# A Minibinder Against the Bacterial S23 Ribosomal Protein

Let's begin with a tryptophan. Our target, the bacterial S23 ribosomal protein, has just one in the sequence shown here, and its broad ring lies in a hydrophobic patch bordered by charged side chains. Facing it is a helical minibinder of 67 residues. All the structures and binding effects that follow come from computation rather than measurement.

The target: MAQDLDIWKDARSLCRVVFAVTSKGLFCRDYRFKDQIRASSGSIMDNIAEGFERGGNKEFIQFLAIAEGPCGETRSQAYRAFDFKYIKQEDLREILDRTMSLSKRISGFISYLKKSTYKGSKYANPKP

The starting binder: DESLRELRAEFLAALRNLPSRFSPEEVEEIRRALDRDRSFSEVFRLMRRILRANGFRKLHEFFLAAQ

This is the structural model for those sequences.
Amino acid sequence: MAQDLDIWKDARSLCRVVFAVTSKGLFCRDYRFKDQIRASSGSIMDNIAEGFERGGNKEFIQFLAIAEGPCGETRSQAYRAFDFKYIKQEDLREILDRTMSLSKRISGFISYLKKSTYKGSKYANPKP
Amino acid sequence: DESLRELRAEFLAALRNLPSRFSPEEVEEIRRALDRDRSFSEVFRLMRRILRANGFRKLHEFFLAAQ
């Protein structure tokens, strides 16, 4: 229960980091790219929320798996921003570390939900 | 349940950070709606419903605007 909200909070925190780095310097003037990376990192947060909204662990697993794509997208964009000299090495490393941590947490939570769904735990039928 | 309380508090705090978009009366009405016994699913569904009705399509856009 608390761990599932932690994943959403971590995604929100990543969105704040992306917003901060895209709000300054040359990055903030590249309107299309900053909107792209803000949207990609935001999709992680939003897909986790979508998973919460759907009834059932199978649907939650589905949306958690969908959130993994935007994690990779955000990492690719962070490398591109670094190559464009929009962010420094420290910013790149922070975004890489956060997206890797999110990917691991999402995968772990998917595994937890699969065990619950298969074995009929109390989370297999979320309350309306 | 402590996690649900945190989520509700963070959402209410975010609404209060946008007084031009959400009046104190609206925030209090929303607070009362959130005080009901709800699951994470119901809270996120309610949040999306409220935000959609007020012109926010994406959850992340609302929270960024409210910081």

That tryptophan is target Trp8, and the binder surrounds it with Leu7 from helix 1, Phe44 from helix 3, and Leu59 and Phe63 from helix 4. Each variant is built on, and compared with, the best design so far, which we call the template.

## The rings around the tryptophan

We start with F44K and F63W, and predicted binding is weaker. In the template, Phe44 lies against target Trp8, Ala49 and Phe52, while Phe63 meets target Trp8, Arg12 and Met45. The variant cannot be placed reliably on the target. A charge in the hydrophobic patch could explain that, as could an oversized ring at 63.

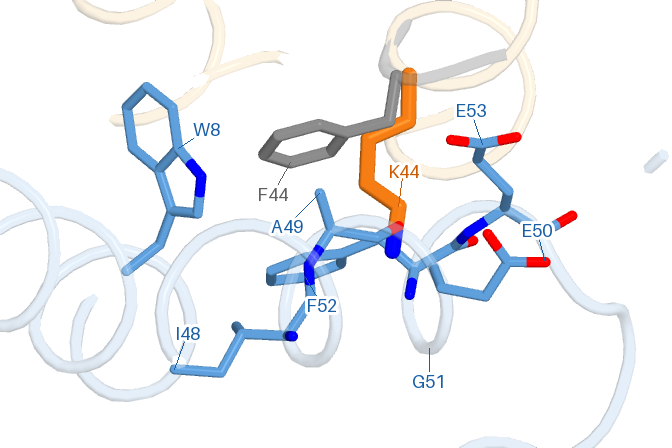
F44K overlaid on the template's pose, with the old side chain gray, the new one orange, and target residues including Trp8, Ala49 and Phe52 blue. Each close-up shows one of several predicted models, with close polar atoms joined by dashes; a bond that most other predictions lack is treated as absent in the text.

Now take F63Y with L64Q, both on helix 4: predicted affinity increases greatly. Tyr63 keeps the phenylalanine's partners. Gln64 stays against target Phe19 but loses the leucine's contact with target Cys15, and binder Gln67 now reaches that same ring. Perhaps a hydroxyl and an amide suit this edge of the patch, though we cannot separate their effects. This variant becomes the template.

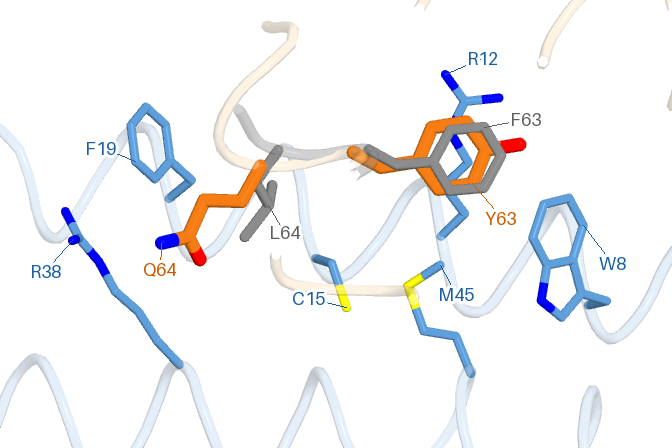
F63Y and L64Q beside target Trp8, Arg12, Cys15, Phe19 and Met45.

## Helix 3 and the acidic rim

With F40Y, S41N and Q67M, the binder is much less likely to bind, by the model. Tyr40 still covers target Leu5 and Phe52, and the terminal Met67 adds target Arg16 to its Phe19 contact. But Ser41's hydrogen bonds to the backbone of target Phe52 and Glu53 disappear, with Asn41 simply resting against target Glu53 and Gly55. Binder His60 also loses target Met45. An added contact, then, need not mean a better design.

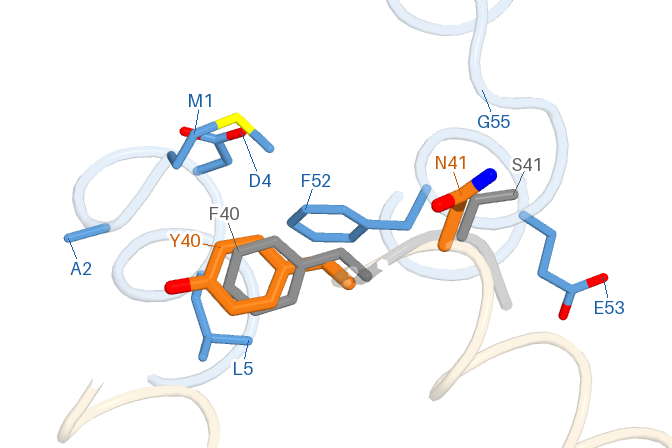
F40Y and S41N near target Leu5, Phe52, Glu53 and Gly55.

Combining R48N with the reversion Y63F makes predicted binding much weaker. Arg48, on helix 3, forms a salt bridge with target Glu53, where the neutral Asn48 offers a hydrogen bond. Phe63 touches the same residues as Tyr63. The lost charge pair is the visible suspect, but the missing hydroxyl may matter too.

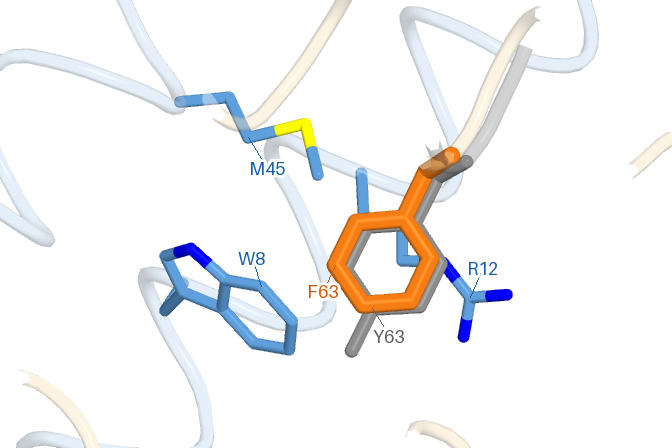
Y63F against target Trp8, Arg12 and Met45.

## The hydrophobic centre

L7D and L59V together are predicted to diminish binding sharply. Both leucines touch target Trp8 in the template, and Leu7 also meets target Leu5. No dependable complex emerges, so we reason from chemistry: aspartate is costly to bury, and valine has less reach than leucine and favors helices less.

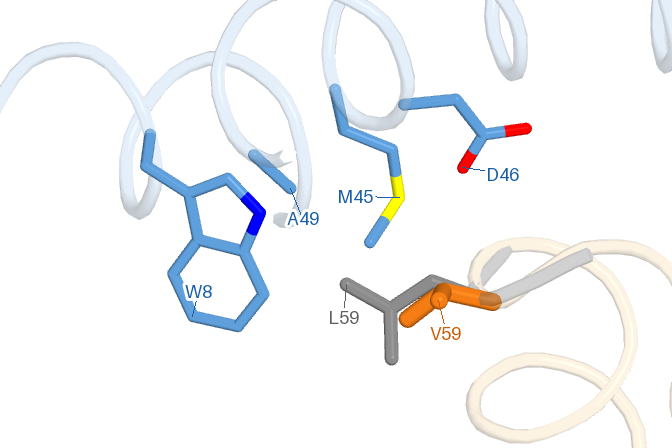
L59V superimposed on the template's pose, near target Trp8, Met45, Asp46 and Ala49.

Pair L7E with Y63Q, and predicted affinity decreases steeply. A leucine and an aromatic ring that flank target Trp8 both give way to flexible, polar chains, and the binder's position becomes uncertain. A plausible reading is that the tryptophan loses too much of its nonpolar cover.

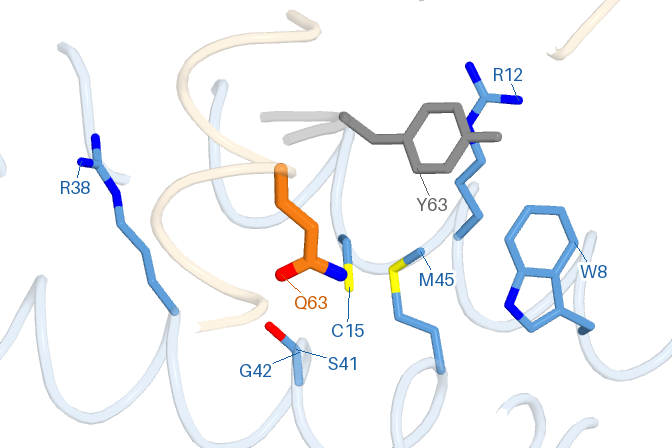
Y63Q laid over the template's pose, with target Trp8, Arg12 and Met45.

On helix 3, F40Q plus F44L leaves a binder far less likely to bind, by the model. Between them, the original rings span target Leu5, Trp8, Ala49 and Phe52. Their replacements yield no trustworthy arrangement. Leucine is still hydrophobic, so size or flatness may count at 44, although the glutamine could also be responsible.

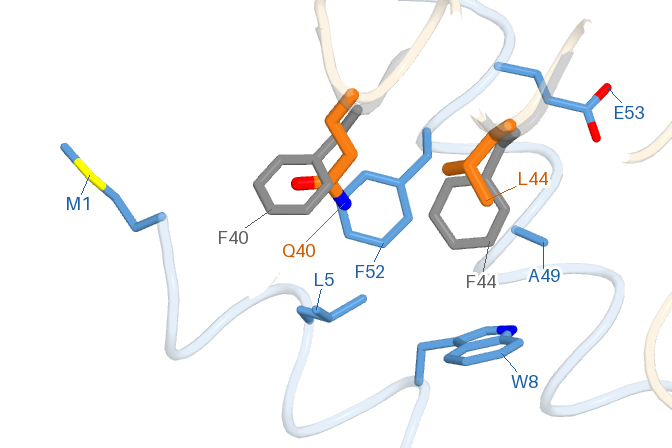
F44L and F40Q on the template's pose, facing target Leu5, Trp8, Ala49 and Phe52.

## The polar contacts and their neighbors

For L59N, H60N and Q67D, predicted binding is far weaker. The template's His60 sits against target Gly42, Met45 and Asp46, and hydrogen-bonds to that aspartate through both backbone and side chain. Asparagine may not reproduce this fit, while the other mutations alter partners of target Trp8 and Phe19. With the binder's placement unresolved, we cannot apportion the loss.

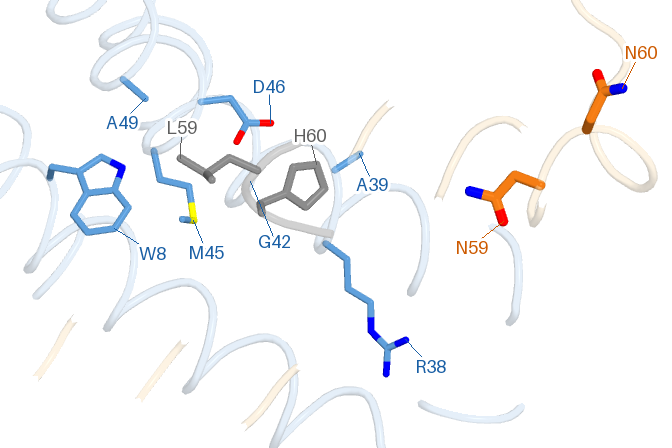
H60N and L59N overlaid on the template's pose, near target Trp8, Gly42, Met45 and Asp46.

S41K, F44K and R45N bring a large decrease in predicted affinity. Ser41 and Arg45 both hydrogen-bond to the target backbone at Glu53, next to the patch that binder Phe44 covers. The variant has no reliable docking. Lysine again faces hydrophobic surface, and asparagine may be too short to stand in for arginine.

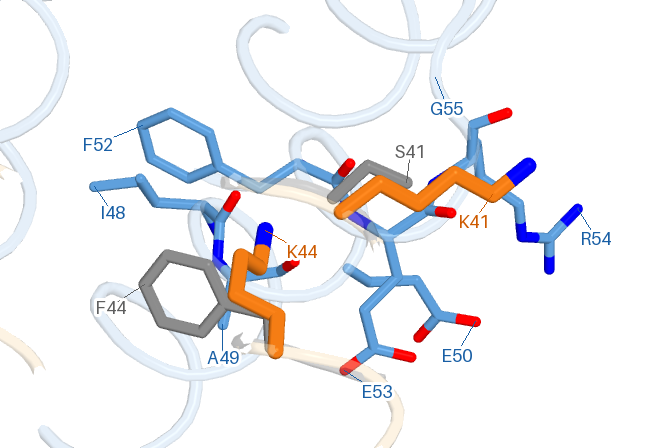
F44K and S41K on the template's pose, beside target Ala49, Phe52 and Glu53.

What about E6H with L59M? The pair is predicted to diminish binding greatly. Glu6, on helix 1, forms a salt bridge with target Lys9, which histidine cannot supply. Methionine keeps a hydrophobic group at 59, where leucine meets target Trp8, but is more flexible. The modelled complex is too uncertain to show which change matters.

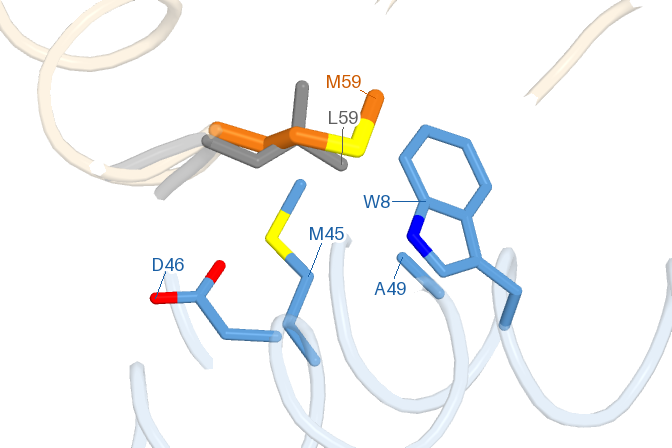
L59M with target Trp8, Met45, Asp46 and Ala49.

The variant carrying F44W and R45E is much less likely to bind, by the model. Its orientation is unclear, but the template suggests possible causes. Tryptophan may crowd the space Phe44 fills between target Trp8 and Phe52, and glutamate puts a negative charge where Arg45 meets target Glu53.

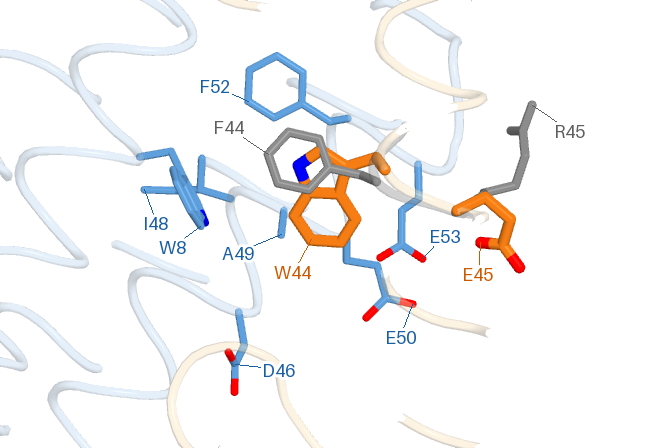
F44W and R45E superimposed on the template's pose, near target Trp8, Ala49, Phe52 and Glu53.

With S3V, S41L and Y63F, predicted affinity decreases markedly. Ser3 touches target Ala2, Ser41 bonds to the target backbone, and Tyr63 lies over target Trp8, Arg12 and Met45. Each mutation removes a hydroxyl, but there is no credible bound structure to tell us whether that is the cause.

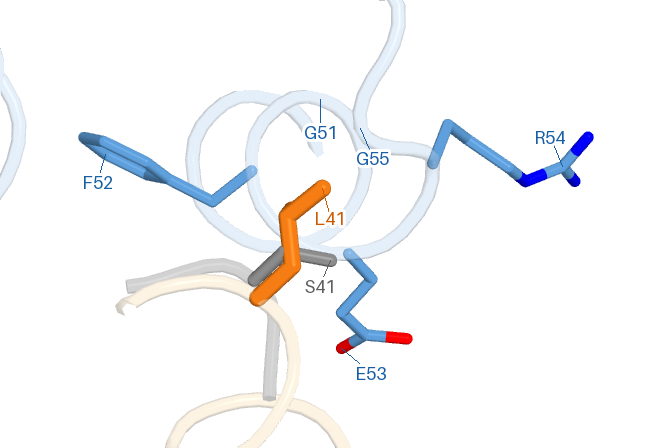
S41L laid over the template's pose, beside target Phe52, Glu53 and Gly55.

## The start of helix 3 and its surroundings

F40I, S41D and Q64V make predicted binding much weaker. They replace the ring on target Leu5 and Phe52, the backbone-bonding serine, and the glutamine on target Phe19. The new contacts cannot be assigned, though repulsion between binder Asp41 and target Glu53 is a reasonable guess.

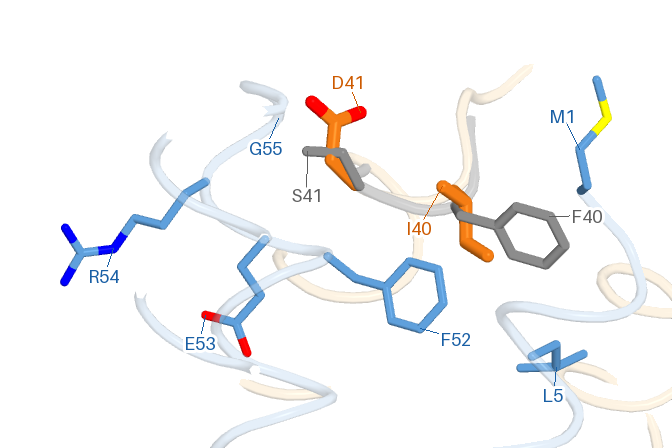
F40I and S41D on the template's pose, with target Leu5, Phe52 and Glu53.

E10D, F40P and L59F are predicted to boost binding greatly. Asp10, on helix 1, keeps the salt bridge to target Arg12, and Pro40 retains target Leu5 and Phe52. Where Leu59 touches target Trp8, Phe59 instead lies against target Ala49 and hydrogen-bonds through its backbone to target Asp46.

The effects spread. Binder Ser3 gains a hydrogen bond to target Asp6, and target Leu5 now meets binder Leu4 in place of Leu7 and Phe44. This suggests a slight reseating, perhaps helped by proline, which often suits the start of a helix. No single mutation can take the credit, and all three enter the template.

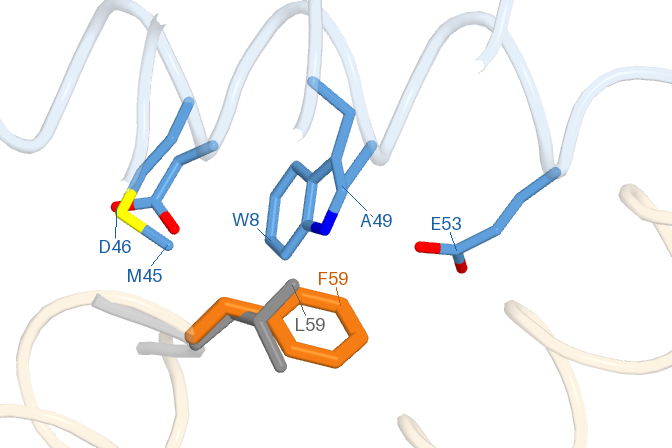
L59F among target Trp8, Met45, Asp46, Ala49 and Glu53.

Add L7A and R48W to this template, and predicted affinity decreases sharply, leaving no well-defined complex. Alanine probably falls short of target Trp8, which Leu7 reaches. Tryptophan, for all its surface, cannot replace Arg48's salt bridge to target Glu53.

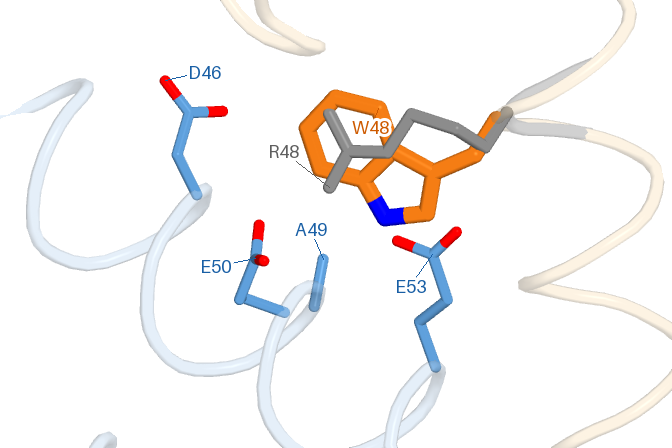
R48W near target Asp46, Ala49, Glu50 and Glu53.

For E6K with F44H, predicted binding is far weaker. The charge reversal turns the partner of target Lys9 into another lysine, and histidine offers a smaller, more polar ring to target Trp8, Ala49 and Phe52. Either might explain why the model cannot settle on a binding mode.

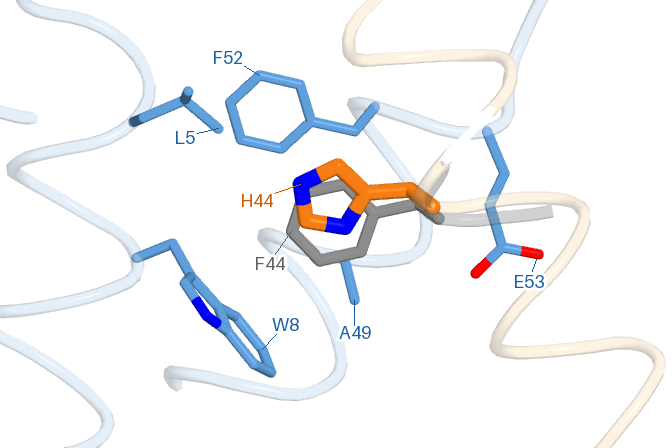
F44H overlaid on the template's pose, facing target Trp8, Ala49 and Phe52.

L7I, F44I and F59K give a design far less likely to bind, by the model. In the template, these positions cover target Trp8, Ala49 and Phe52, but in the variant their partners are uncertain. Isoleucine branches close to the backbone and may fit poorly despite being hydrophobic, while Lys59 brings charge to a nonpolar contact.

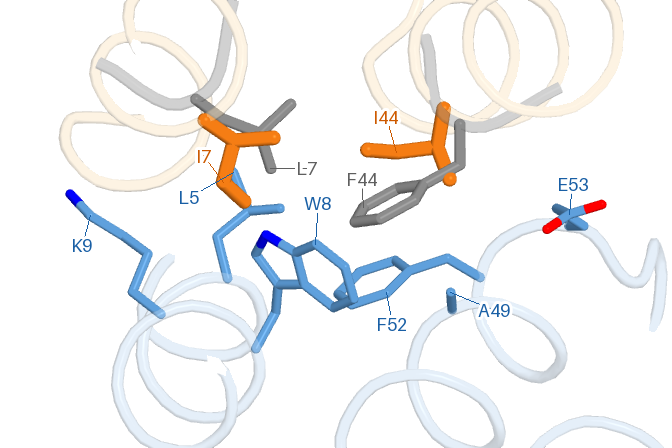
F44I and L7I on the template's pose, with target Leu5, Trp8, Ala49 and Phe52.

With S41P and V43I, both on helix 3, predicted binding is stronger. Ser41's hydrogen bond to the backbone of target Phe52 is gone, and Pro41 only grazes that residue. Neither valine nor isoleucine at 43 makes a lasting target contact. Binder Glu6 keeps its salt bridge to target Lys9 but loses its packing there, and binder His60 loses target Met45. The contacts don't explain the gain, which may come from a stiffer or better-packed binder. Both mutations are kept.

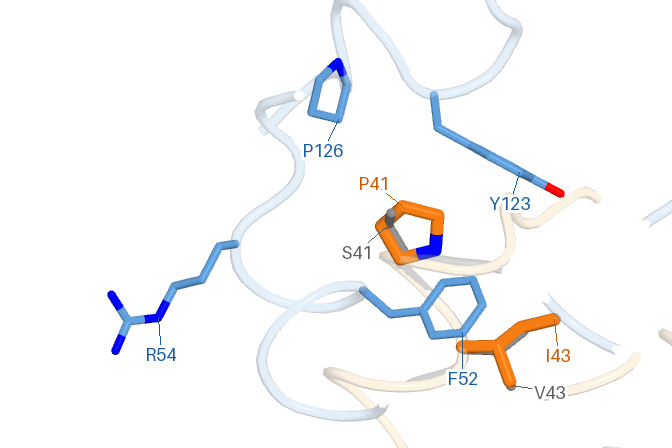
S41P and V43I with target Phe52, Arg54, Tyr123 and Pro126.

## The whole interface

That variant is the best overall, carrying E10D, F40P, S41P, V43I, L59F, F63Y and L64Q. Its predicted binding is much stronger than the starting binder's, and its interface is modelled with confidence.

Its sequence: DESLRELRADFLAALRNLPSRFSPEEVEEIRRALDRDRSPPEIFRLMRRILRANGFRKFHEFYQAAQ

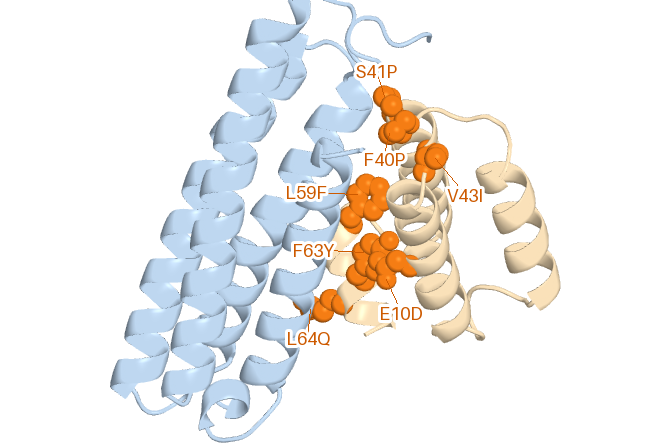
The final complex, with the target pale blue, the binder pale orange, and side chains that differ from the start as orange spheres.

So what does this target want? The predictions favor hydrophobic cover for target Trp8, supplied by binder Leu7, Phe44 and Tyr63, with Phe59 on target Ala49 and Gln64 and Gln67 on target Phe19. Around that centre, they favor complementary polar groups: acids at binder positions 6 and 10 for target Lys9 and Arg12, arginines at 45 and 48 for target Glu53, and histidine at 60 for target Asp46. Prolines suit binder positions 40 and 41, so neither the original ring nor the serine's hydrogen bonds appear essential.

Because the mutations always come in groups, the preference at any one position remains an inference. Taken together, the predictions argue against putting charge at binder positions 7 or 44, reshaping the ring at 44, or giving up the salt bridges along the rim.